Engineer: The surface this nanobody covers, on the ribonuclease P protein component of a Bacteroidales bacterium, takes in a helix with acidic and hydrophobic side chains, the adjoining strands and a lysine-bearing loop.

The target is: MRLFFGKSEKLTSEKEIDQLFLKGRSSFLYPIKSIYLINEEEATGSRVLITVSKKNLKNASDRNLVKRRLREAYRINSHQLKETLTEKNLNISLAFIYSSSKIISFDKIETLVIKHLSNLTAIIEKRE

The starting nanobody is: EVQLVESGGGLVQAGGSLRLSCVASGITLNPLANAWYRQPPGNERDWVATIGIASTKYADSVKGRFTVSRDNAKNTLYLQMNSLEPEDTATYYCWDFVDEIWGQGTLVTVSS

Folding the sequences together gives this model.
Amino acid sequence: MRLFFGKSEKLTSEKEIDQLFLKGRSSFLYPIKSIYLINEEEATGSRVLITVSKKNLKNASDRNLVKRRLREAYRINSHQLKETLTEKNLNISLAFIYSSSKIISFDKIETLVIKHLSNLTAIIEKRE
Amino acid sequence: EVQLVESGGGLVQAGGSLRLSCVASGITLNPLANAWYRQPPGNERDWVATIGIASTKYADSVKGRFTVSRDNAKNTLYLQMNSLEPEDTATYYCWDFVDEIWGQGTLVTVSS
């Protein structure tokens, strides 16, 4: 099992990012929003974009700290989602957006990321 | 203070054109997604157009007449509105998707 967030897992394609924001479905567990889009003609897998609202966290160092915590929480907890995607032969685009003026602890970020991923995994498991 | 400020609205005759601007201050517009919405008098706020990193999408009612664009150097979102019709009368708002900021709006009135 891989426990790191590699280059192939980052969502960097402008076309894919645009489709995610234009067509994706969102879920909000304060202060973390997730957006996902199931891609129909892609190789199996997942790509993730992590972004932090500049409105709420104006210092770049604070935003980078939150981004690191979100990446780590995803890295540690994404294995079940990835297994389900492989079983279903699905590809997804995923974004996490942090929208708070307060930097919450890693434990709270991880709890919310686990819930986002569990809910998404359940949606994918029900898909035929 | 972080805000989006729309300008360029006004009274115009049907068939005319207006260019709306939305300037972000205290923050850089997030390039992932920005949008224009409008609220006709007595109605709900309707989506008009969205601009992503490299693509745009329009409501069917404005396709071919309106063009959304963004100038990152000027931190400004634009809406070029051509062939205006009375049903385009509304207060127009800009929106930053990631930062979830609405502008205060600019009124466009299209007379017949």

Analyst: Every structure here is computed, and each mutation's effect is inferred from how a model rates the interface, not from measurement. Numbering runs sequentially along each chain, with no antibody scheme.

Engineer: Take binder serine 55 to valine, in CDR2.

Analyst: The serine hydrogen-bonds to target Asp18 through both backbone and side chain. The mutation is predicted to weaken binding, so the starting design remains the baseline. The mutant cannot be placed reliably, but valine has no hydroxyl to offer the carboxylate, which may explain the loss.

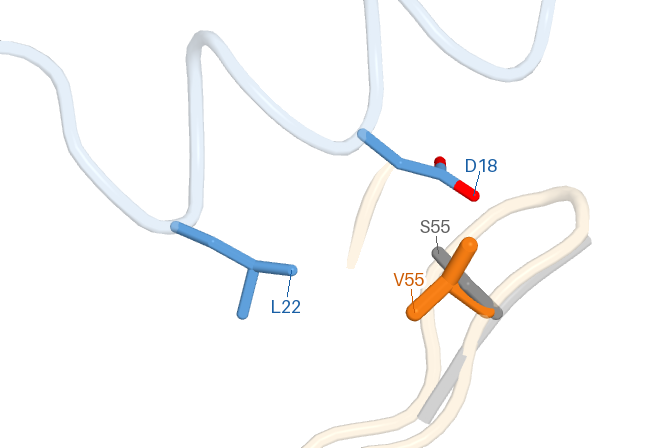
Serine 55 to valine beside target Asp18 and Leu22, with the old side chain gray, the new one orange and target residues blue. These views use one predicted model apiece and draw its polar contacts as dashes; some don't hold up in repeat predictions, and the text doesn't count them.

Engineer: What about valine 98 to threonine with aspartate 99 to histidine, in CDR3?

Analyst: Binder Val98 rests against target Phe21 and Thr51, while binder Asp99 hydrogen-bonds to target Ser53 and the backbone of target Lys54 and Lys55. Computed binding drops sharply, and the pair is discarded. The pose is uncertain. Threonine makes a hydrophobic contact more polar and histidine may not fit the hydrogen-bond network; either could be responsible.

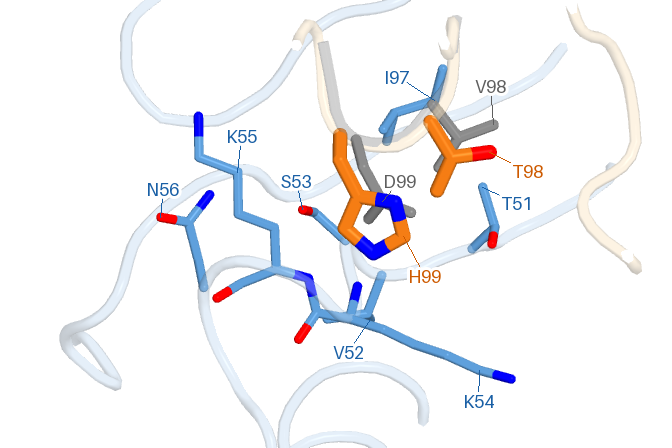
Valine 98 to threonine and aspartate 99 to histidine, overlaid on the baseline pose near target Thr51, Ser53, Lys54 and Lys55.

Engineer: And leucine 32 to phenylalanine with phenylalanine 97 to leucine?

Analyst: Binder Leu32, in CDR1, lies against target Phe21, Leu49 and Thr51; binder Phe97, in CDR3, also touches Phe21. Predicted binding hardly moves, so the baseline stands. Both replacements keep those contacts and the new ring reaches target Ile17, but binder Val98 leaves Phe21. Gains and losses may cancel.

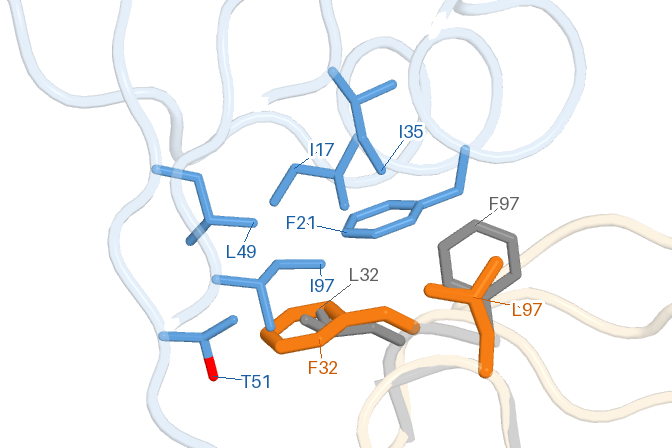
Leucine 32 to phenylalanine and phenylalanine 97 to leucine, with target Ile17, Phe21, Leu49 and Thr51.

Engineer: How does lysine 57 to methionine fare?

Analyst: This CDR2 lysine leans on target Leu22. The swap is predicted to strengthen binding, and the mutant becomes the baseline. Methionine touches the same leucine, so the benefit probably comes from removing a charge beside a hydrophobic side chain.

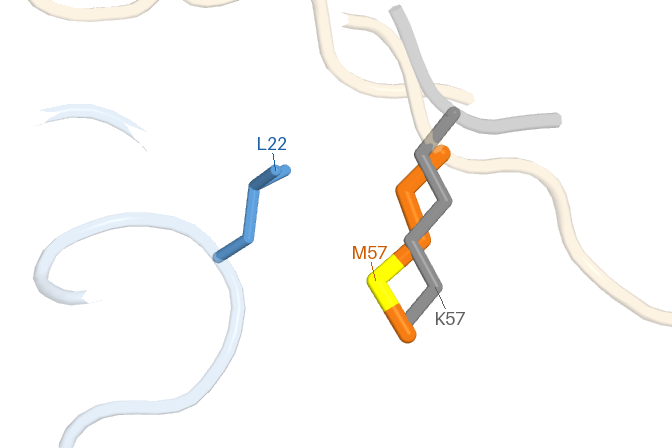
Lysine 57 to methionine next to target Leu22.

Engineer: Consider glycine 52 to leucine, also in CDR2.

Analyst: The glycine only grazes target Asp18. Computed binding goes down, and glycine stays. Leucine does press against Asp18, but binder Ala33 loses target Phe21, binder Thr50 loses target Leu22, and binder Ser55 sits less snugly on Asp18. In this baseline, the added bulk seems to displace its neighbours.

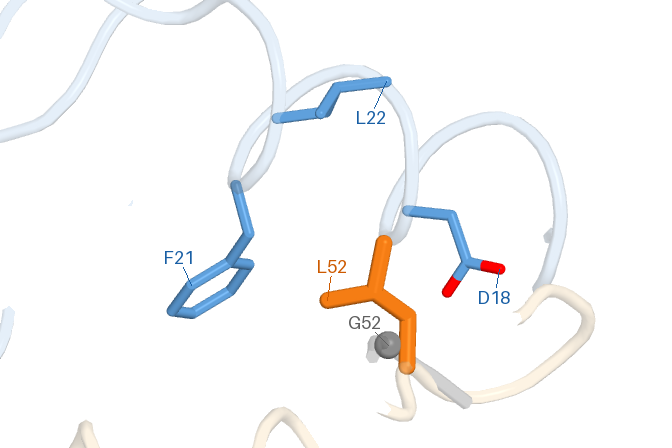
Glycine 52 to leucine near target Asp18, Phe21 and Leu22.

Engineer: Suppose glycine 52 to leucine comes with alanine 54 to serine.

Analyst: Beside the glycine's faint contact, binder Ala54 makes a backbone hydrogen bond to target Asp18. This pair is predicted to impair binding and is not kept. Serine adds a side-chain bond to Asp18, and leucine again meets that residue. However, binder Ala33 and Thr50 lose their contacts, and binder Leu32 leaves target Thr51. The extra bond apparently cannot repay the lost packing.

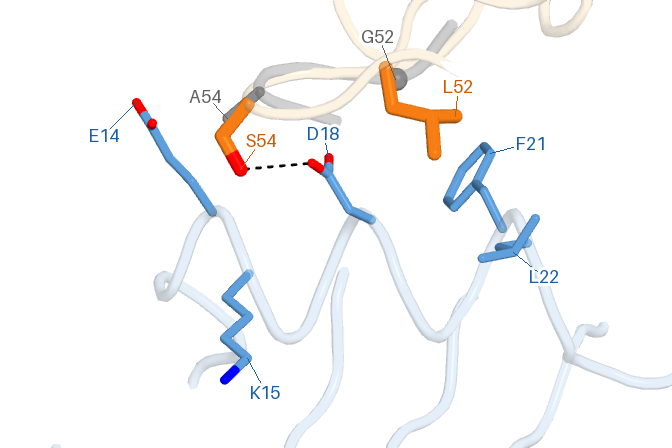
Glycine 52 to leucine and alanine 54 to serine, with target Glu14, Lys15, Asp18, Phe21 and Leu22.

Engineer: What happens with valine 98 to tyrosine?

Analyst: In the current baseline, the valine touches target Thr51. Tyrosine is predicted to weaken binding greatly, so valine remains. No dependable pose emerges; plausibly the ring is too large for the space against the strand.

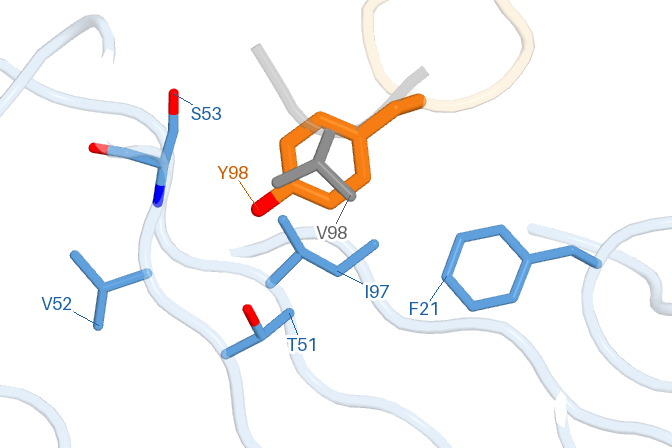
Valine 98 to tyrosine near target Phe21, Thr51, Ser53 and Ile97.

Engineer: And glycine 52 to leucine with valine 98 to isoleucine?

Analyst: The old residues skim target Asp18 and touch target Thr51, respectively. Computed binding falls, leaving the baseline unchanged. Isoleucine spans target Phe21, Thr51 and Ile97, and leucine meets Asp18, while binder Ala33 and Thr50 again lose contact. That resembles the leucine mutant alone, so the isoleucine need not be at fault.

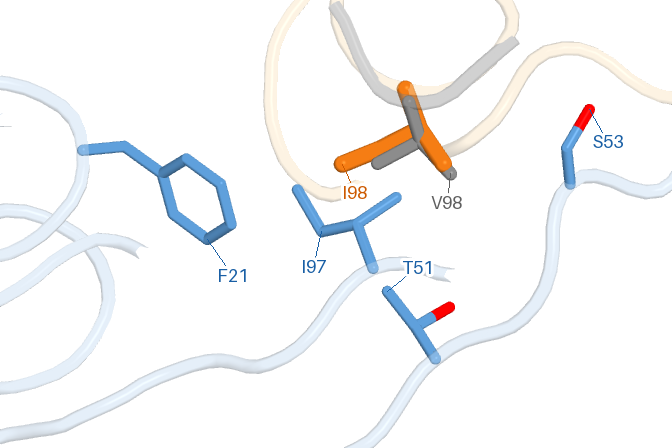
Valine 98 to isoleucine among target Phe21, Thr51 and Ile97.

Engineer: How about glycine 52 to leucine with phenylalanine 97 to glutamate?

Analyst: The glycine is just within reach of target Asp18, and binder Phe97 has no consistent contact in this baseline. Predicted binding falls steeply, and neither mutation is retained. Leucine meets Asp18, and glutamate touches target Phe21 and forms a salt bridge with target Lys33. Yet binder Leu32 and Val98 lose target Thr51, and binder Thr50 loses target Leu22. The drop exceeds that with leucine alone, suggesting that a charge beside Phe21 is costly even when paired.

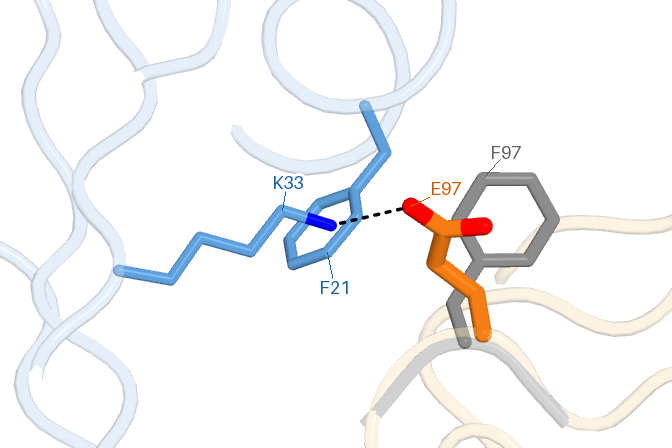
Phenylalanine 97 to glutamate with target Phe21 and Lys33.

Engineer: Take methionine 57 to alanine, phenylalanine 97 to leucine and valine 98 to isoleucine together.

Analyst: Binder Met57 touches target Leu22, binder Phe97 has no stable partner, and binder Val98 touches target Thr51. Computed binding goes up, and all three enter the baseline. Alanine still meets Leu22, leucine reaches target Phe21, and isoleucine covers target Phe21, Thr51 and Ile97, though binder Ser55 packs less against target Asp18. Fuller hydrophobic coverage of Phe21 is a likely reason, but no single mutation can be credited.

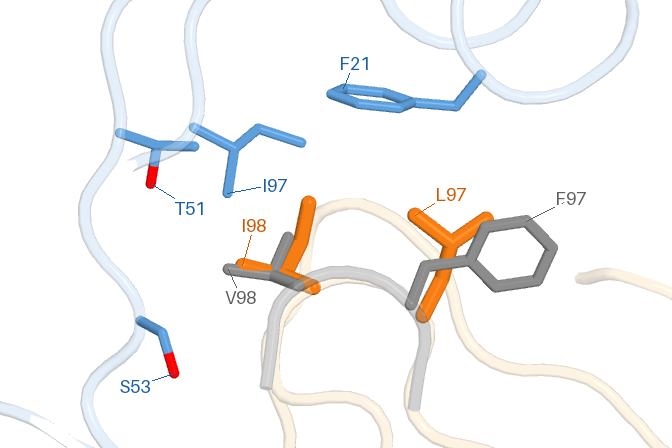
Phenylalanine 97 to leucine and valine 98 to isoleucine, with target Phe21, Thr51 and Ile97.

Engineer: What does isoleucine 27 to threonine do?

Analyst: This CDR1 isoleucine lies along target Lys54 and Lys55. The mutation is predicted to impair binding, so isoleucine stays. Threonine merely brushes Lys54. Lysines have long hydrocarbon stems, which the larger, nonpolar residue probably covers better.

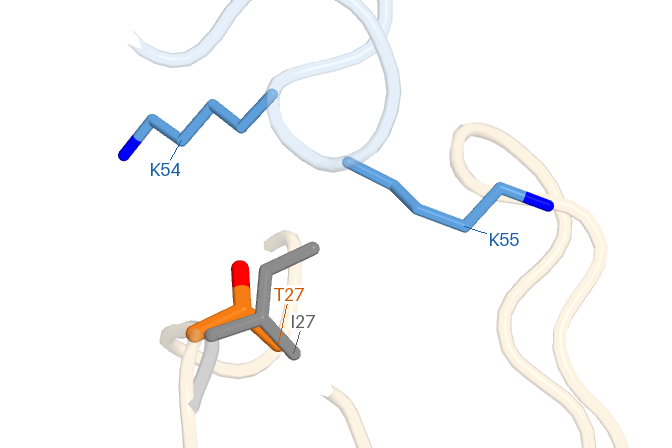
Isoleucine 27 to threonine beside target Lys54 and Lys55.

Engineer: Now leucine 32 to tryptophan, alanine 54 to histidine and glutamate 100 to glutamine.

Analyst: Binder Leu32 contacts target Phe21, Leu49 and Thr51, binder Ala54 bonds to target Asp18 through its backbone, and binder Glu100 forms a salt bridge with target Lys33. Computed binding goes down a long way, and the mutant is set aside. Tryptophan adds target Ile17, histidine packs against and hydrogen-bonds to target Glu14, and binder Ser55 settles back onto Asp18. Glutamine trades the salt bridge for a hydrogen bond to target Ser99, and binder Ala57 leaves target Leu22. The lost charge pair or crowding could be responsible; this mutant cannot separate them.

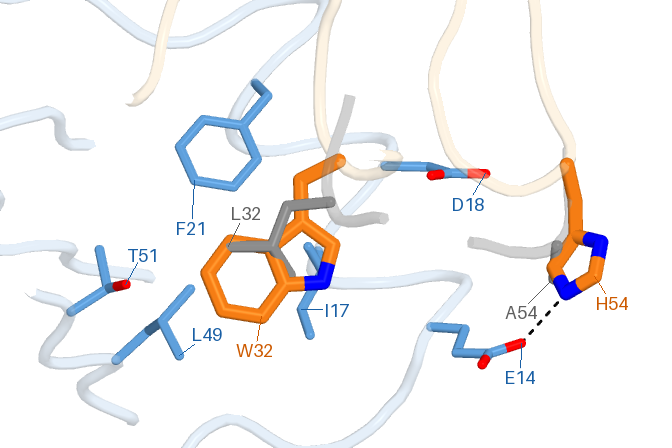
Leucine 32 to tryptophan and alanine 54 to histidine, with target Glu14, Ile17, Asp18 and Phe21.

Engineer: What about glycine 52 to leucine with alanine 54 to isoleucine?

Analyst: The glycine scarcely meets target Asp18, and the alanine has its backbone bond there. Together the mutations are predicted to improve binding, and both join the baseline. Leucine now spans target Asp18, Phe21 and Leu22. Isoleucine keeps the backbone bond and lies against target Glu14 and Lys15. Binder Ser55 regains its packing on Asp18, while binder Leu32 leaves target Thr51. CDR2 seems to cover the helix more fully. Leucine's better fit could stem from its new neighbour or from the baseline's changes at binder positions 57, 97 and 98.

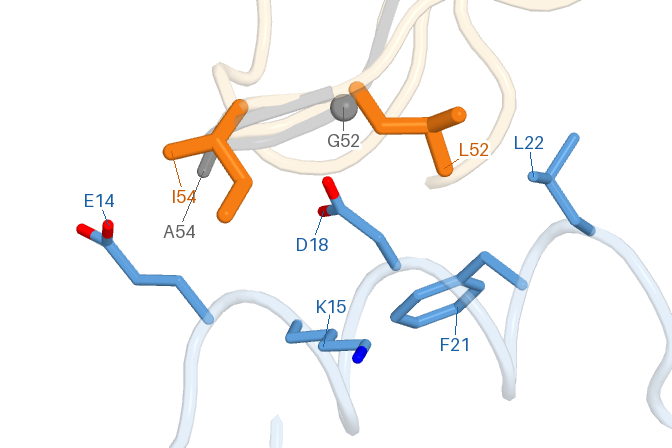
Glycine 52 to leucine and alanine 54 to isoleucine, with target Glu14, Lys15, Asp18, Phe21 and Leu22.

Engineer: And leucine 52 to tyrosine with serine 55 to glycine?

Analyst: The leucine touches target Asp18, Phe21 and Leu22; the serine nestles against Asp18 and hydrogen-bonds to it. This pair is predicted to weaken binding, so the baseline holds. Tyrosine keeps the leucine's partners, but glycine retains only the backbone bond, and binder Ala57 loses Leu22. The missing hydroxyl would fit the valine result, although tyrosine's bulk may contribute.

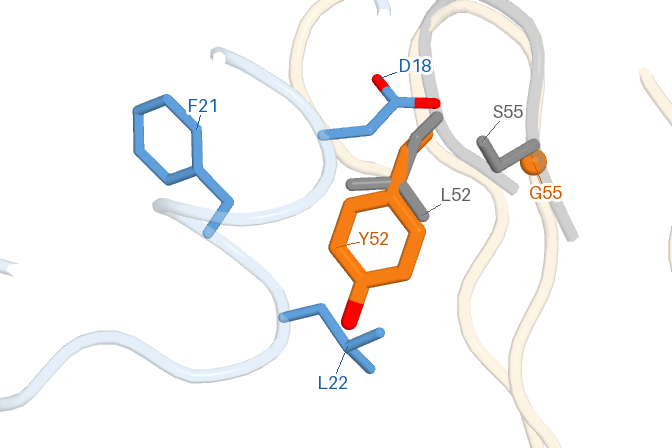
Leucine 52 to tyrosine and serine 55 to glycine near target Asp18, Phe21 and Leu22.

Engineer: How does leucine 97 to phenylalanine compare?

Analyst: Binder Leu97 rests on target Phe21. Computed binding stays about level, and leucine is kept. The ring holds that contact and also reaches target Ile35, suggesting that either hydrophobic residue serves here.

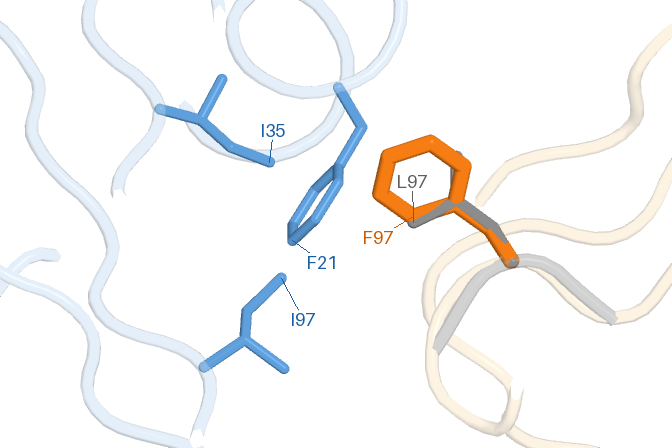
Leucine 97 to phenylalanine with target Phe21, Ile35 and Ile97.

Engineer: What about aspartate 99 to asparagine?

Analyst: Binder Asp99 hydrogen-bonds to target Ser53 and the backbone of target Lys54 and Lys55, and leans on Lys55. No real change in binding is predicted, so aspartate remains. Asparagine preserves all these contacts, implying that shape and hydrogen bonding matter more than charge.

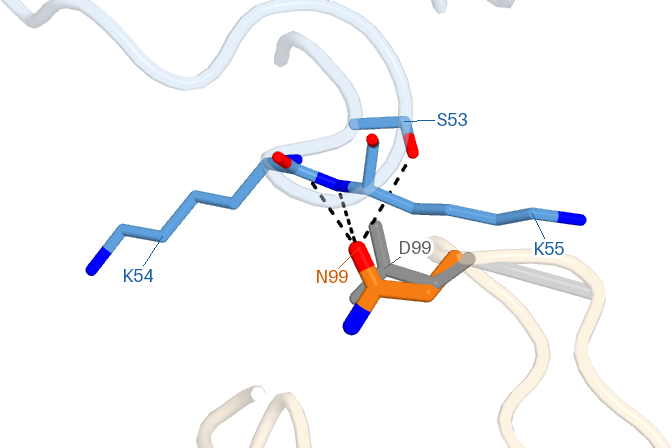
Aspartate 99 to asparagine beside target Ser53, Lys54 and Lys55.

Engineer: Which design comes out best, and what does this target want?

Analyst: The best is the baseline with binder Leu52, Ile54, Ala57, Leu97 and Ile98. It is predicted to bind far more strongly than the start, with a confidently modelled interface.

Its sequence is: EVQLVESGGGLVQAGGSLRLSCVASGITLNPLANAWYRQPPGNERDWVATILIISTAYADSVKGRFTVSRDNAKNTLYLQMNSLEPEDTATYYCWDLIDEIWGQGTLVTVSS

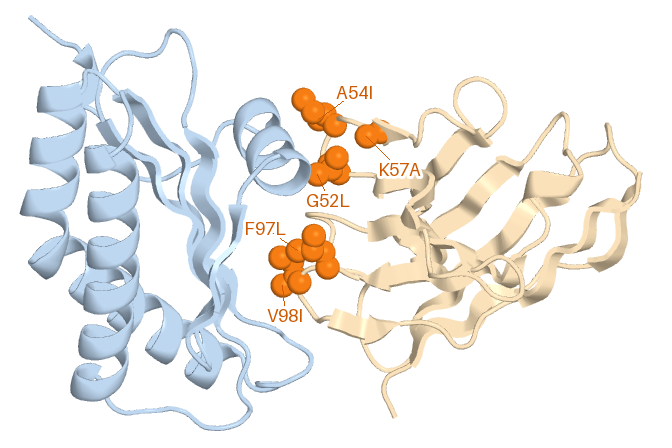
The whole final complex, with the target pale blue, the binder pale orange and side chains that differ from the start as orange spheres.

Analyst: The predictions favor hydrophobic cover around target Phe21, from binder Leu32, Leu52, Ile98 and a leucine or phenylalanine at 97, with an uncharged binder residue 57 beside target Leu22. Along the helix, they favor binder Ile53 and Ile54, whose backbones bond to target Asp18, and binder Ser55, which adds its hydroxyl. At the target's lysine loop, they favor binder Ile27 and Ile101 for packing and aspartate or asparagine at binder position 99 for hydrogen bonds. Binder Glu100 pairs with target Lys33, though its value is not isolated.

They argue against a charge at binder position 97, tyrosine at 98, threonine at 27 and losing the hydroxyl at 55. Leucine at binder position 52 is favored only in the company of the other retained mutations, so an added contact is best judged alongside the contacts it displaces.